# Side-chain replacements in a nanobody against a Marinoscillum SCP domain

A site that mixes exposed aromatic rings, an open strand edge and charges of both signs asks a binder to cover hydrophobic surface while satisfying polar groups close by. The target here, an SCP domain-containing protein from an unclassified Marinoscillum, presented such a site. All structures and binding effects were computed, and none was tested experimentally.

Target sequence: MKRSANLILLIITVLLSGSSCRDKSEDPKPSHEELQAAILIGINHHRVSLGLTALKENDILDRIATEHSANMADGDIPLSHEGFVQRFEQASKETGASAIGENVGSNYANAAELVKAWLASDENRENIESDYTHVGIGIADDADGNRFFTQLLARI

Starting nanobody: QVQLQESGGGLVQAGGSLRLSCAASGTTISGNYVGWYRQAPGKEREFVAAILSDGGLDYADSVKGRFTISRDNAKNTVYLQMNSLKPEDTAVYYCAVGLVGPSGSIARLYWGQGTQVTVSS

Co-folded model of the target and the binder:
């Protein structure tokens, strides 16, 4: 009896979840964790193909990058590098980083499209190809589900 | 060419004082991050003190109340006054200037060659 009630609930939940995709959106959006991992793989695939050292993920840089993505998603600042000076100073203090580069983006469906867009921009590509050792990736969503991305590259 | 020239290091007994200077050329220090870092033998370089680009002061916990960072913009020089020195303050001290590129998306620290501070017990 309890299994039947749970099964009915599961069926209703699954059907409602499946049915709630009215516009037949493509695949579900990947999680922030899935995006972080895929962006790191994409960036490092590019760097290694050029003979550059693969970047190591850094939790402090992830946090600083996420805070910036959240500020953009909240509408406190536009999609931009606003406040970059403070992020550089914070990263330098907390990690010892001697060089920092920043890339930003919004509203990419997956990591491959974001990485492709960054590599198509001379400024963003130059950051990705520079002499860094570590990376942080921060992702935040606004109330409408729009995604904001920040990448901090650092020489530590 | 950004160049930083440190001076004022030396040997001092515990409880003593030293004043480090860092003269900058090829850039201005006004409005930019300026800082002091140090590296003891066998250890990684660590943050000591900074003047942030907004003028705020920041210190590592281990030096608060003993060290004072300051600058003279007219001389393009940053200082570290070190009081109540301890043997654990023994290190090479490096001056750094942080410069943000014109795009506002790239920044680097530029380093001096360092000056040795040795605090004997």
């Amino acid at each position: 009896m309890k299994r039947s009630a749970n099964l009915i609930l599961l069926i209703i939940t699954v059907l409602l979840s499946g049915s709630s995709c009215r516009d037949k959106s493509e695949d579900p959006k990947p999680s922030h964790e899935e995006l972080q991992a895929a962006i790191l793989i994409g960036i490092n695939h590019h760097r290694v193909s050029l003979g550059l050292t693969a970047l190591k993920e850094n939790d402090i840089l992830d946090r600083i990058a996420t805070e910036h993505s959240a500020n953009m998603a909240d509408g406190d600042i536009p999609l931009s590098h606003e406040g970059f000076v403070q992020r550089f100073e914070q990263a330098s203090k907390e990690t010892g980083a001697s060089a920092i580069g920043e890339n930003v983006g919004s509203n990419y469906a997956n990591a491959a499209e974001l990485v492709k867009a960054w590599l198509a921009s001379d400024e963003n590509r130059e950051n990705i190809e520079s002499d860094y050792t570590h990376v942080g990736i921060g992702i935040a969503d606004d109330a409408d589900g729009n995604r904001f991305f920040t990448q901090l590259l650092a020489r530590i | 060419q950004v160049q930083l020239q440190e001076s004022g290091g030396g040997l001092v007994q515990a409880g003593g004082s030293l004043r480090l200077s860092c003269a900058a050329s090829g850039t201005t220090i006004s409005g930019n991050y300026v800082g002091w870092y140090r590296q003891a033998p066998g250890k990684e370089r660590e943050f000591v003190a900074a003047i942030l680009s907004d003028g705020g002061l920041d210190y590592a916990d281990s030096v608060k109340g003993r060290f004072t960072i300051s600058r003279d913009n007219a001389k393009n020089t940053v200082y570290l006054q070190m009081n109540s020195l301890k043997p654990e303050d023994t290190a090479v001290y490096y001056c750094a200037v942080g410069l943000v590129g014109p795009s506002g998306s790239i920044a680097r620290l530029y380093w001096g060659q360092g000056t040795q501070v040795t605090v004997s017990s």

Each variant was built on and compared with the current lead, initially the starting nanobody. Replaced residues always belonged to the binder, and their contact partners to the target.

## CDR2 on the helix and CDR3 along the strand

The first variant combined Leu52Val, Ser53Leu and Arg108Asn. Leu52 had rested against target Glu89, Ser53 had hydrogen-bonded to it, and Arg108 had lain against Ala99. When these replacements were made, predicted binding fell sharply. Val52 contacted Gln86 and Glu89, and Asn108 bonded to Arg155, but Leu53 kept neither hydrogen bond to Glu89. The pose shifted and binder Ser105 lost its bonds to Glu102 and Glu123, suggesting that both loops had been unseated.

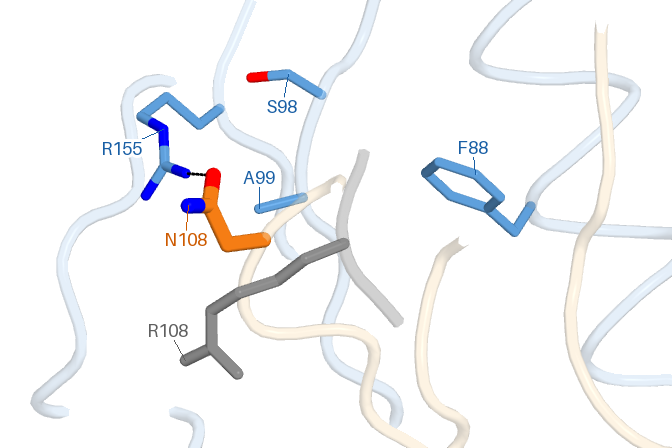
Arg108Asn near target Phe88, Ser98, Ala99 and Arg155, with the old side chain gray, the new one orange and target residues blue. These views use one predicted model apiece and draw its polar contacts as dashes; the text follows the consensus of the predictions, so the two can differ.

Leu52Asn, Val100Ile and Ala107Ser altered residues touching target Glu89, Phe84, and both Phe84 and Phe88, respectively. They left the nanobody a weaker predicted binder. In a different pose, Ser107 bonded to Glu102, Glu123 and Asn127, while the other two new residues found no stable partner. A hydroxyl may have suited the aromatic patch less well than alanine's methyl group.

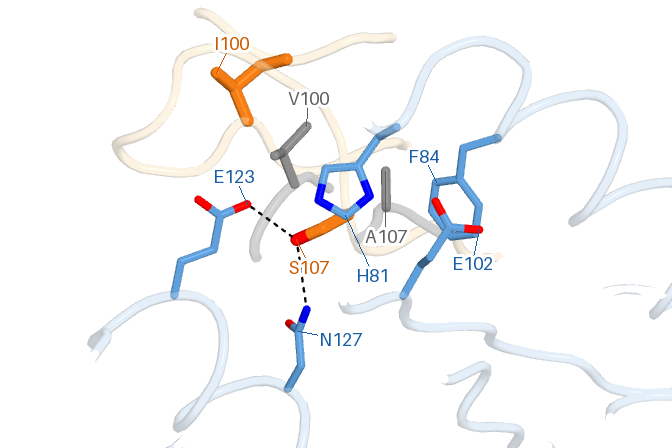
Ala107Ser and Val100Ile near target His81, Phe84, Glu102, Glu123 and Asn127, with the old binder laid onto the new pose.

Gly104Gln, Ser105Arg and Arg108Glu came next. Gly104 had grazed target His81 and Phe84, Ser105 had bonded to Glu102 and Glu123, and Arg108 had touched Ala99. The set pushed predicted binding upward and became the current lead. Arg105 kept the backbone pairing with Glu102, formed a salt bridge with Glu123 and hydrogen-bonded to target Asn103 and Asn124. Glu108 formed a salt bridge with Arg155, while Gln104 remained peripheral. The two complementary charge pairs probably outweighed the contacts lost by binder Ser103 and Ile106.

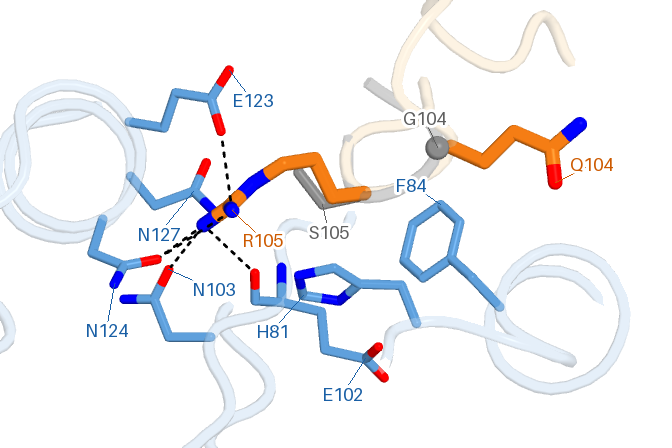
Ser105Arg and Gly104Gln near target His81, Glu102, Asn103, Glu123 and Asn124.

Gly98Arg, Arg105Asn and Ile106Gln changed the arginine paired with target Glu123 and two residues bordering the aromatic patch. In the computational screen, they were predicted to weaken binding greatly. Arg98 gained a salt bridge with Glu89 and Gln106 stayed marginal, but Asn105 lost the bonds to Glu123, Asn103 and Asn124, and binder Val100 left Phe84 and Val85. Asparagine was probably too short to sustain that polar network, and it lacked the charge.

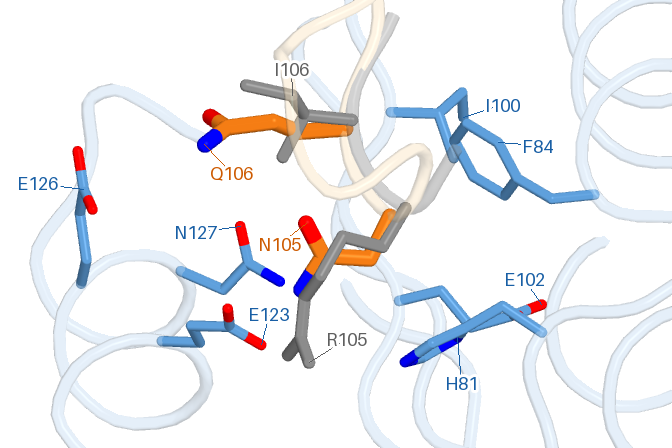
Arg105Asn and Ile106Gln near target His81, Phe84, Glu102, Glu123 and Asn127.

## The charged rim and the aromatic patch

Tyr33Arg, Asp58Ser and Glu108Arg replaced a ring lying against target Glu89 and the acids paired with Lys93 and Arg155. With these changes, modeled binding dropped steeply. Arg33 still touched Glu89, but both salt bridges disappeared, as did the contact of binder Phe47 with Lys93. Placing a positive charge near Arg155 was one plausible cause.

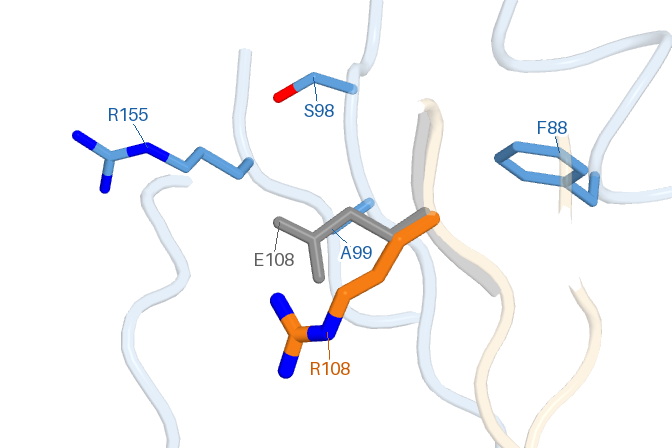
Glu108Arg near target Phe88, Ser98, Ala99 and Arg155.

Ser53Asn, Gly98Arg and Ala107Asp affected a partner of target Glu89, a glycine skimming Phe88, and the alanine seated on Phe84 and Phe88. They left a far weaker predicted binder, which could not be placed reliably on the target. Burying a carboxylate against aromatic rings was probably costly, although no contacts were available to support this.

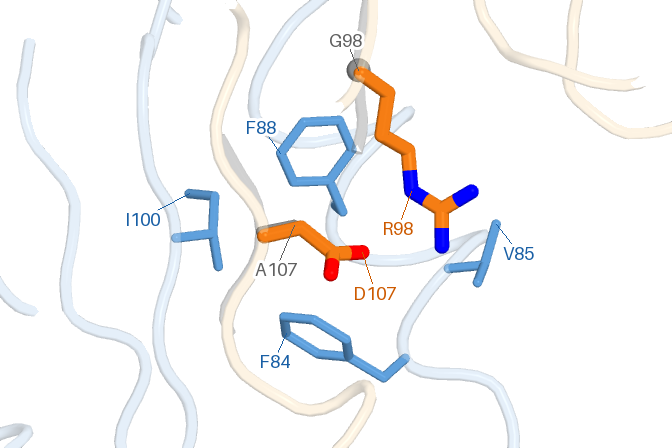
Ala107Asp and Gly98Arg with target Phe84, Val85, Phe88 and Ile100.

Ser53Ala, Asp58Ser and Ile106Thr followed. Ser53 had bonded to target Glu89, Asp58 had paired with Lys93, and Ile106 had lain loosely near Phe84, Asn127 and Tyr132. The set moved predicted binding upward and was carried forward as the current lead. Ala53 kept only the backbone bond to Glu89, Ser58 made a hydrogen bond to Lys93 in place of the salt bridge, and Thr106 remained marginal. These contacts did not explain the gain.

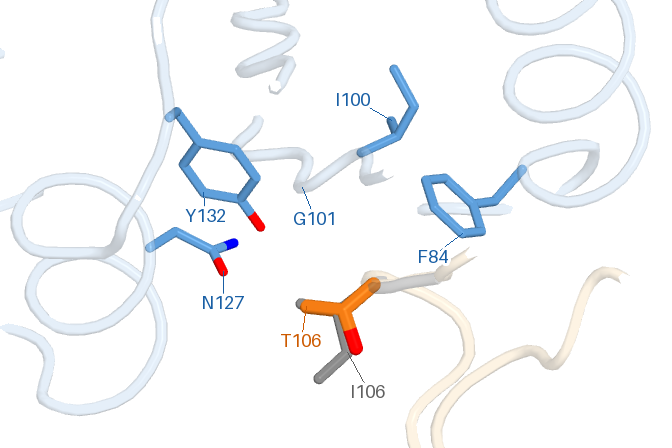
Ile106Thr near target Phe84, Ile100, Gly101, Asn127 and Tyr132.

Leu52Lys, Val100Thr and Ser103Asp altered residues that had respectively touched target Glu89, covered Phe84 and Val85, and grazed Glu123. The screen predicted essentially unchanged binding, and the current lead was retained. Lys52 still rested on Glu89, Thr100 only brushed Val85, and Asp103 stayed peripheral. A hydrogen bond from binder Tyr37 to Ser92 may have offset the lost packing.

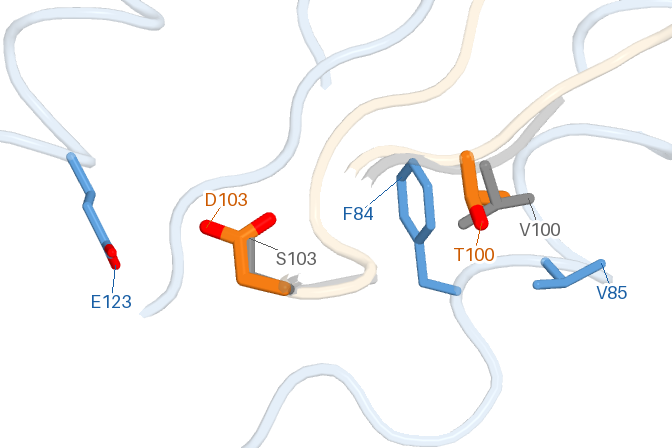
Val100Thr and Ser103Asp near target Phe84, Val85 and Glu123.

## The strand edge and its flanking charges

Leu52Phe, Ser58Gly and Leu109Lys changed partners of target Glu89 and Lys93, along with the leucine covering Phe88 and Ser98. When they were introduced, computed binding fell markedly. Phe52 stayed on Glu89, but Gly58 lost Lys93. Lys109 kept the leucine's contacts, reached Ser92 and bonded to the Ala97 backbone. A charge beside Phe88 may have cost more than that bond returned.

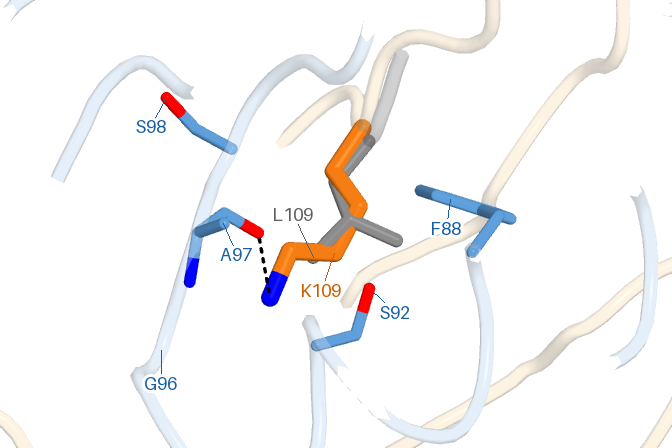
Leu109Lys near target Phe88, Ser92, Ala97 and Ser98.

Tyr33Arg, Ser58Thr and Glu108Arg replaced partners of target Glu89, Lys93 and Arg155, respectively. They left the nanobody a much weaker predicted binder. Arg33 remained against Glu89, Thr58 scarcely reached Lys93, and Arg108 lay on Ala99 without a salt bridge. Charge reversal near Arg155 was again a likely contributor, though inseparable from the other changes.

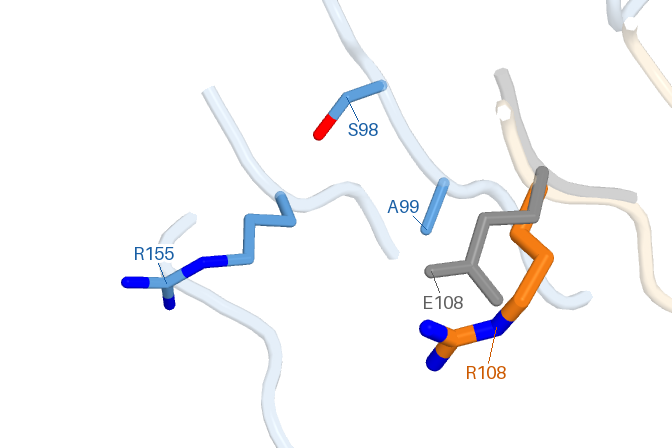
Glu108Arg near target Ser98, Ala99 and Arg155.

Ser58Gln, Ser103Glu and Arg105Lys involved the serine bonded to target Lys93, the serine beside Glu123 and the arginine paired with that acid. Together they pushed predicted binding downward. Gln58 touched Lys93 without a hydrogen bond, and Glu103 brought a like charge close to Glu123. Lys105 preserved the salt bridge but not the bonds to Asn103 and Asn124, suggesting that arginine's branched guanidinium group offered more than charge.

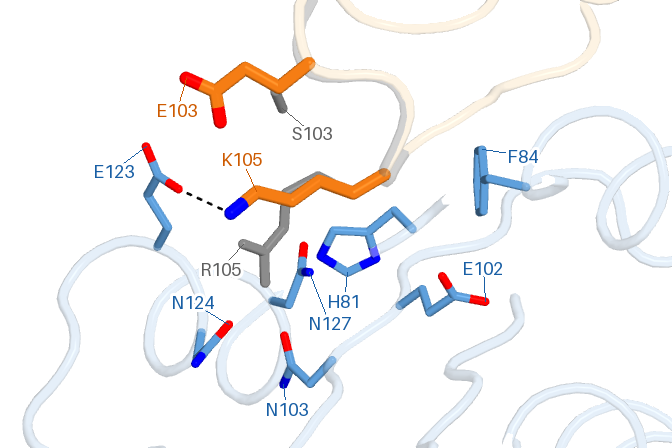
Arg105Lys and Ser103Glu near target Glu102, Asn103, Glu123 and Asn124.

Tyr33Arg, Leu52Ile and Leu109Phe changed two residues resting on target Glu89 and the leucine over Phe88 and Ser98. In the screen, they were predicted to weaken binding substantially. Ile52 and Phe109 retained the old contacts, but Arg33 hardly met Glu89, binder Ser58 lost its bond to Lys93, and binder Trp111 left Ser98. The bulkier Phe109 may have displaced Trp111, and losing the tyrosine ring may also have mattered.

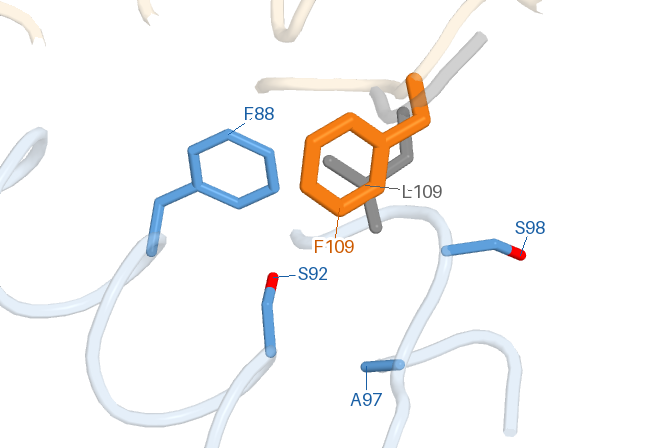
Leu109Phe near target Phe88, Ser92, Ala97 and Ser98.

Ile29Phe, Gln104Gly and Glu108Arg replaced a residue with no stable contact, one grazing target His81 and Phe84, and the partner of Arg155. Once these were made, expected binding went far down, and no reliable pose emerged. Repulsion from Arg155 and a more flexible CDR3 were possible reasons.

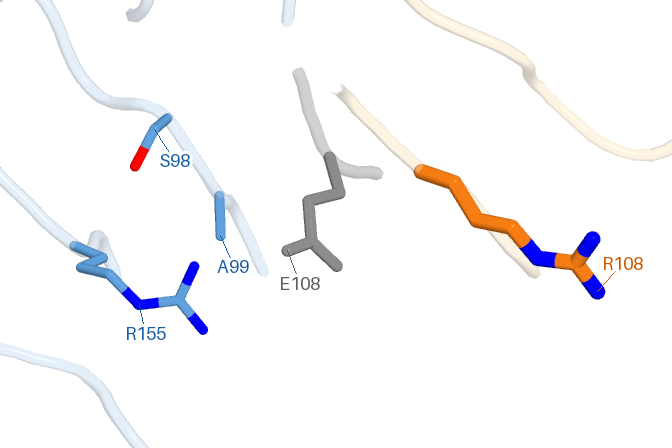
Glu108Arg near target Ser98, Ala99 and Arg155, with the variant laid onto the earlier design's pose.

Ser58Val, Ser103Asp and Glu108Lys altered residues facing target Lys93, Glu123 and Arg155, respectively. They left a weaker predicted binder. Val58 lost Lys93, Asp103 sat close to the like-charged Glu123, and Lys108 formed no salt bridge. Because Ser103Asp had appeared in a neutral variant, the other two replacements were the likelier causes.

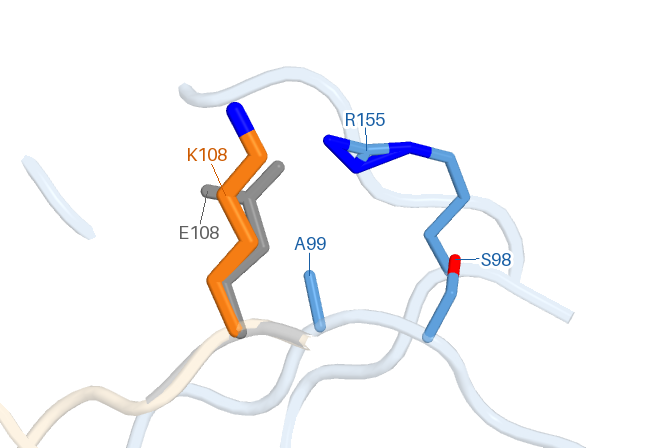
Glu108Lys near target Ser98, Ala99 and Arg155.

Ser58Tyr, Arg105Tyr and Ala107Met changed partners of target Lys93, the Glu123 region and the aromatic patch. They drove modeled binding sharply downward. Tyr58 lay against Lys93, and Tyr105 kept its backbone pairing but lost the side-chain polar network. Met107 extended to Val85 while binder Val100 lost Phe84 and Val85, which suggested crowding.

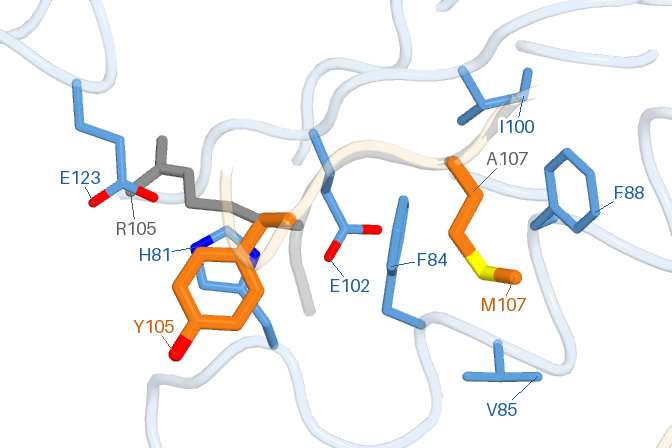
Arg105Tyr and Ala107Met near target His81, Phe84, Val85, Phe88, Glu102 and Glu123.

## The assembled interface

The best design carried Ser53Ala, Asp58Ser, Gly104Gln, Ser105Arg, Ile106Thr and Arg108Glu. Its interface was modeled with confidence, and its predicted binding was far better than that of the starting nanobody.

Final sequence: QVQLQESGGGLVQAGGSLRLSCAASGTTISGNYVGWYRQAPGKEREFVAAILADGGLSYADSVKGRFTISRDNAKNTVYLQMNSLKPEDTAVYYCAVGLVGPSQRTAELYWGQGTQVTVSS

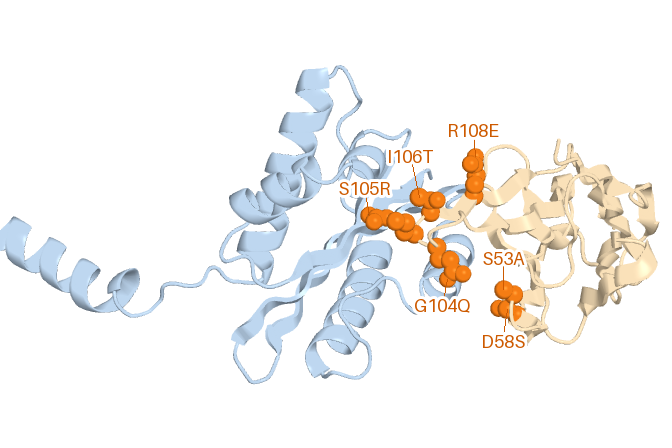
The final complex, with the target pale blue, the binder pale orange and side chains that differ from the start as orange spheres.

The predictions favored a CDR3 whose backbone at positions 105, 107 and 109 paired with target Glu102, Ile100 and Ser98. Complementary charges accompanied this pairing, with binder Arg105 facing Glu123 and binder Glu108 facing Arg155. The target's aromatic patch was best served by a small nonpolar Ala107 and an aliphatic Leu109. Along the helix, the favored binder placed Tyr33, Leu52 and Ala53 against Glu89, and Phe47 and Ser58 against Lys93.

Because replacements were always made together, these individual preferences remained inferences. On that basis, the predictions argued against a positive charge at binder position 108, the loss of Arg105 or Tyr33, larger residues at 53, polar or bulky residues at 107, and lysine or phenylalanine at 109.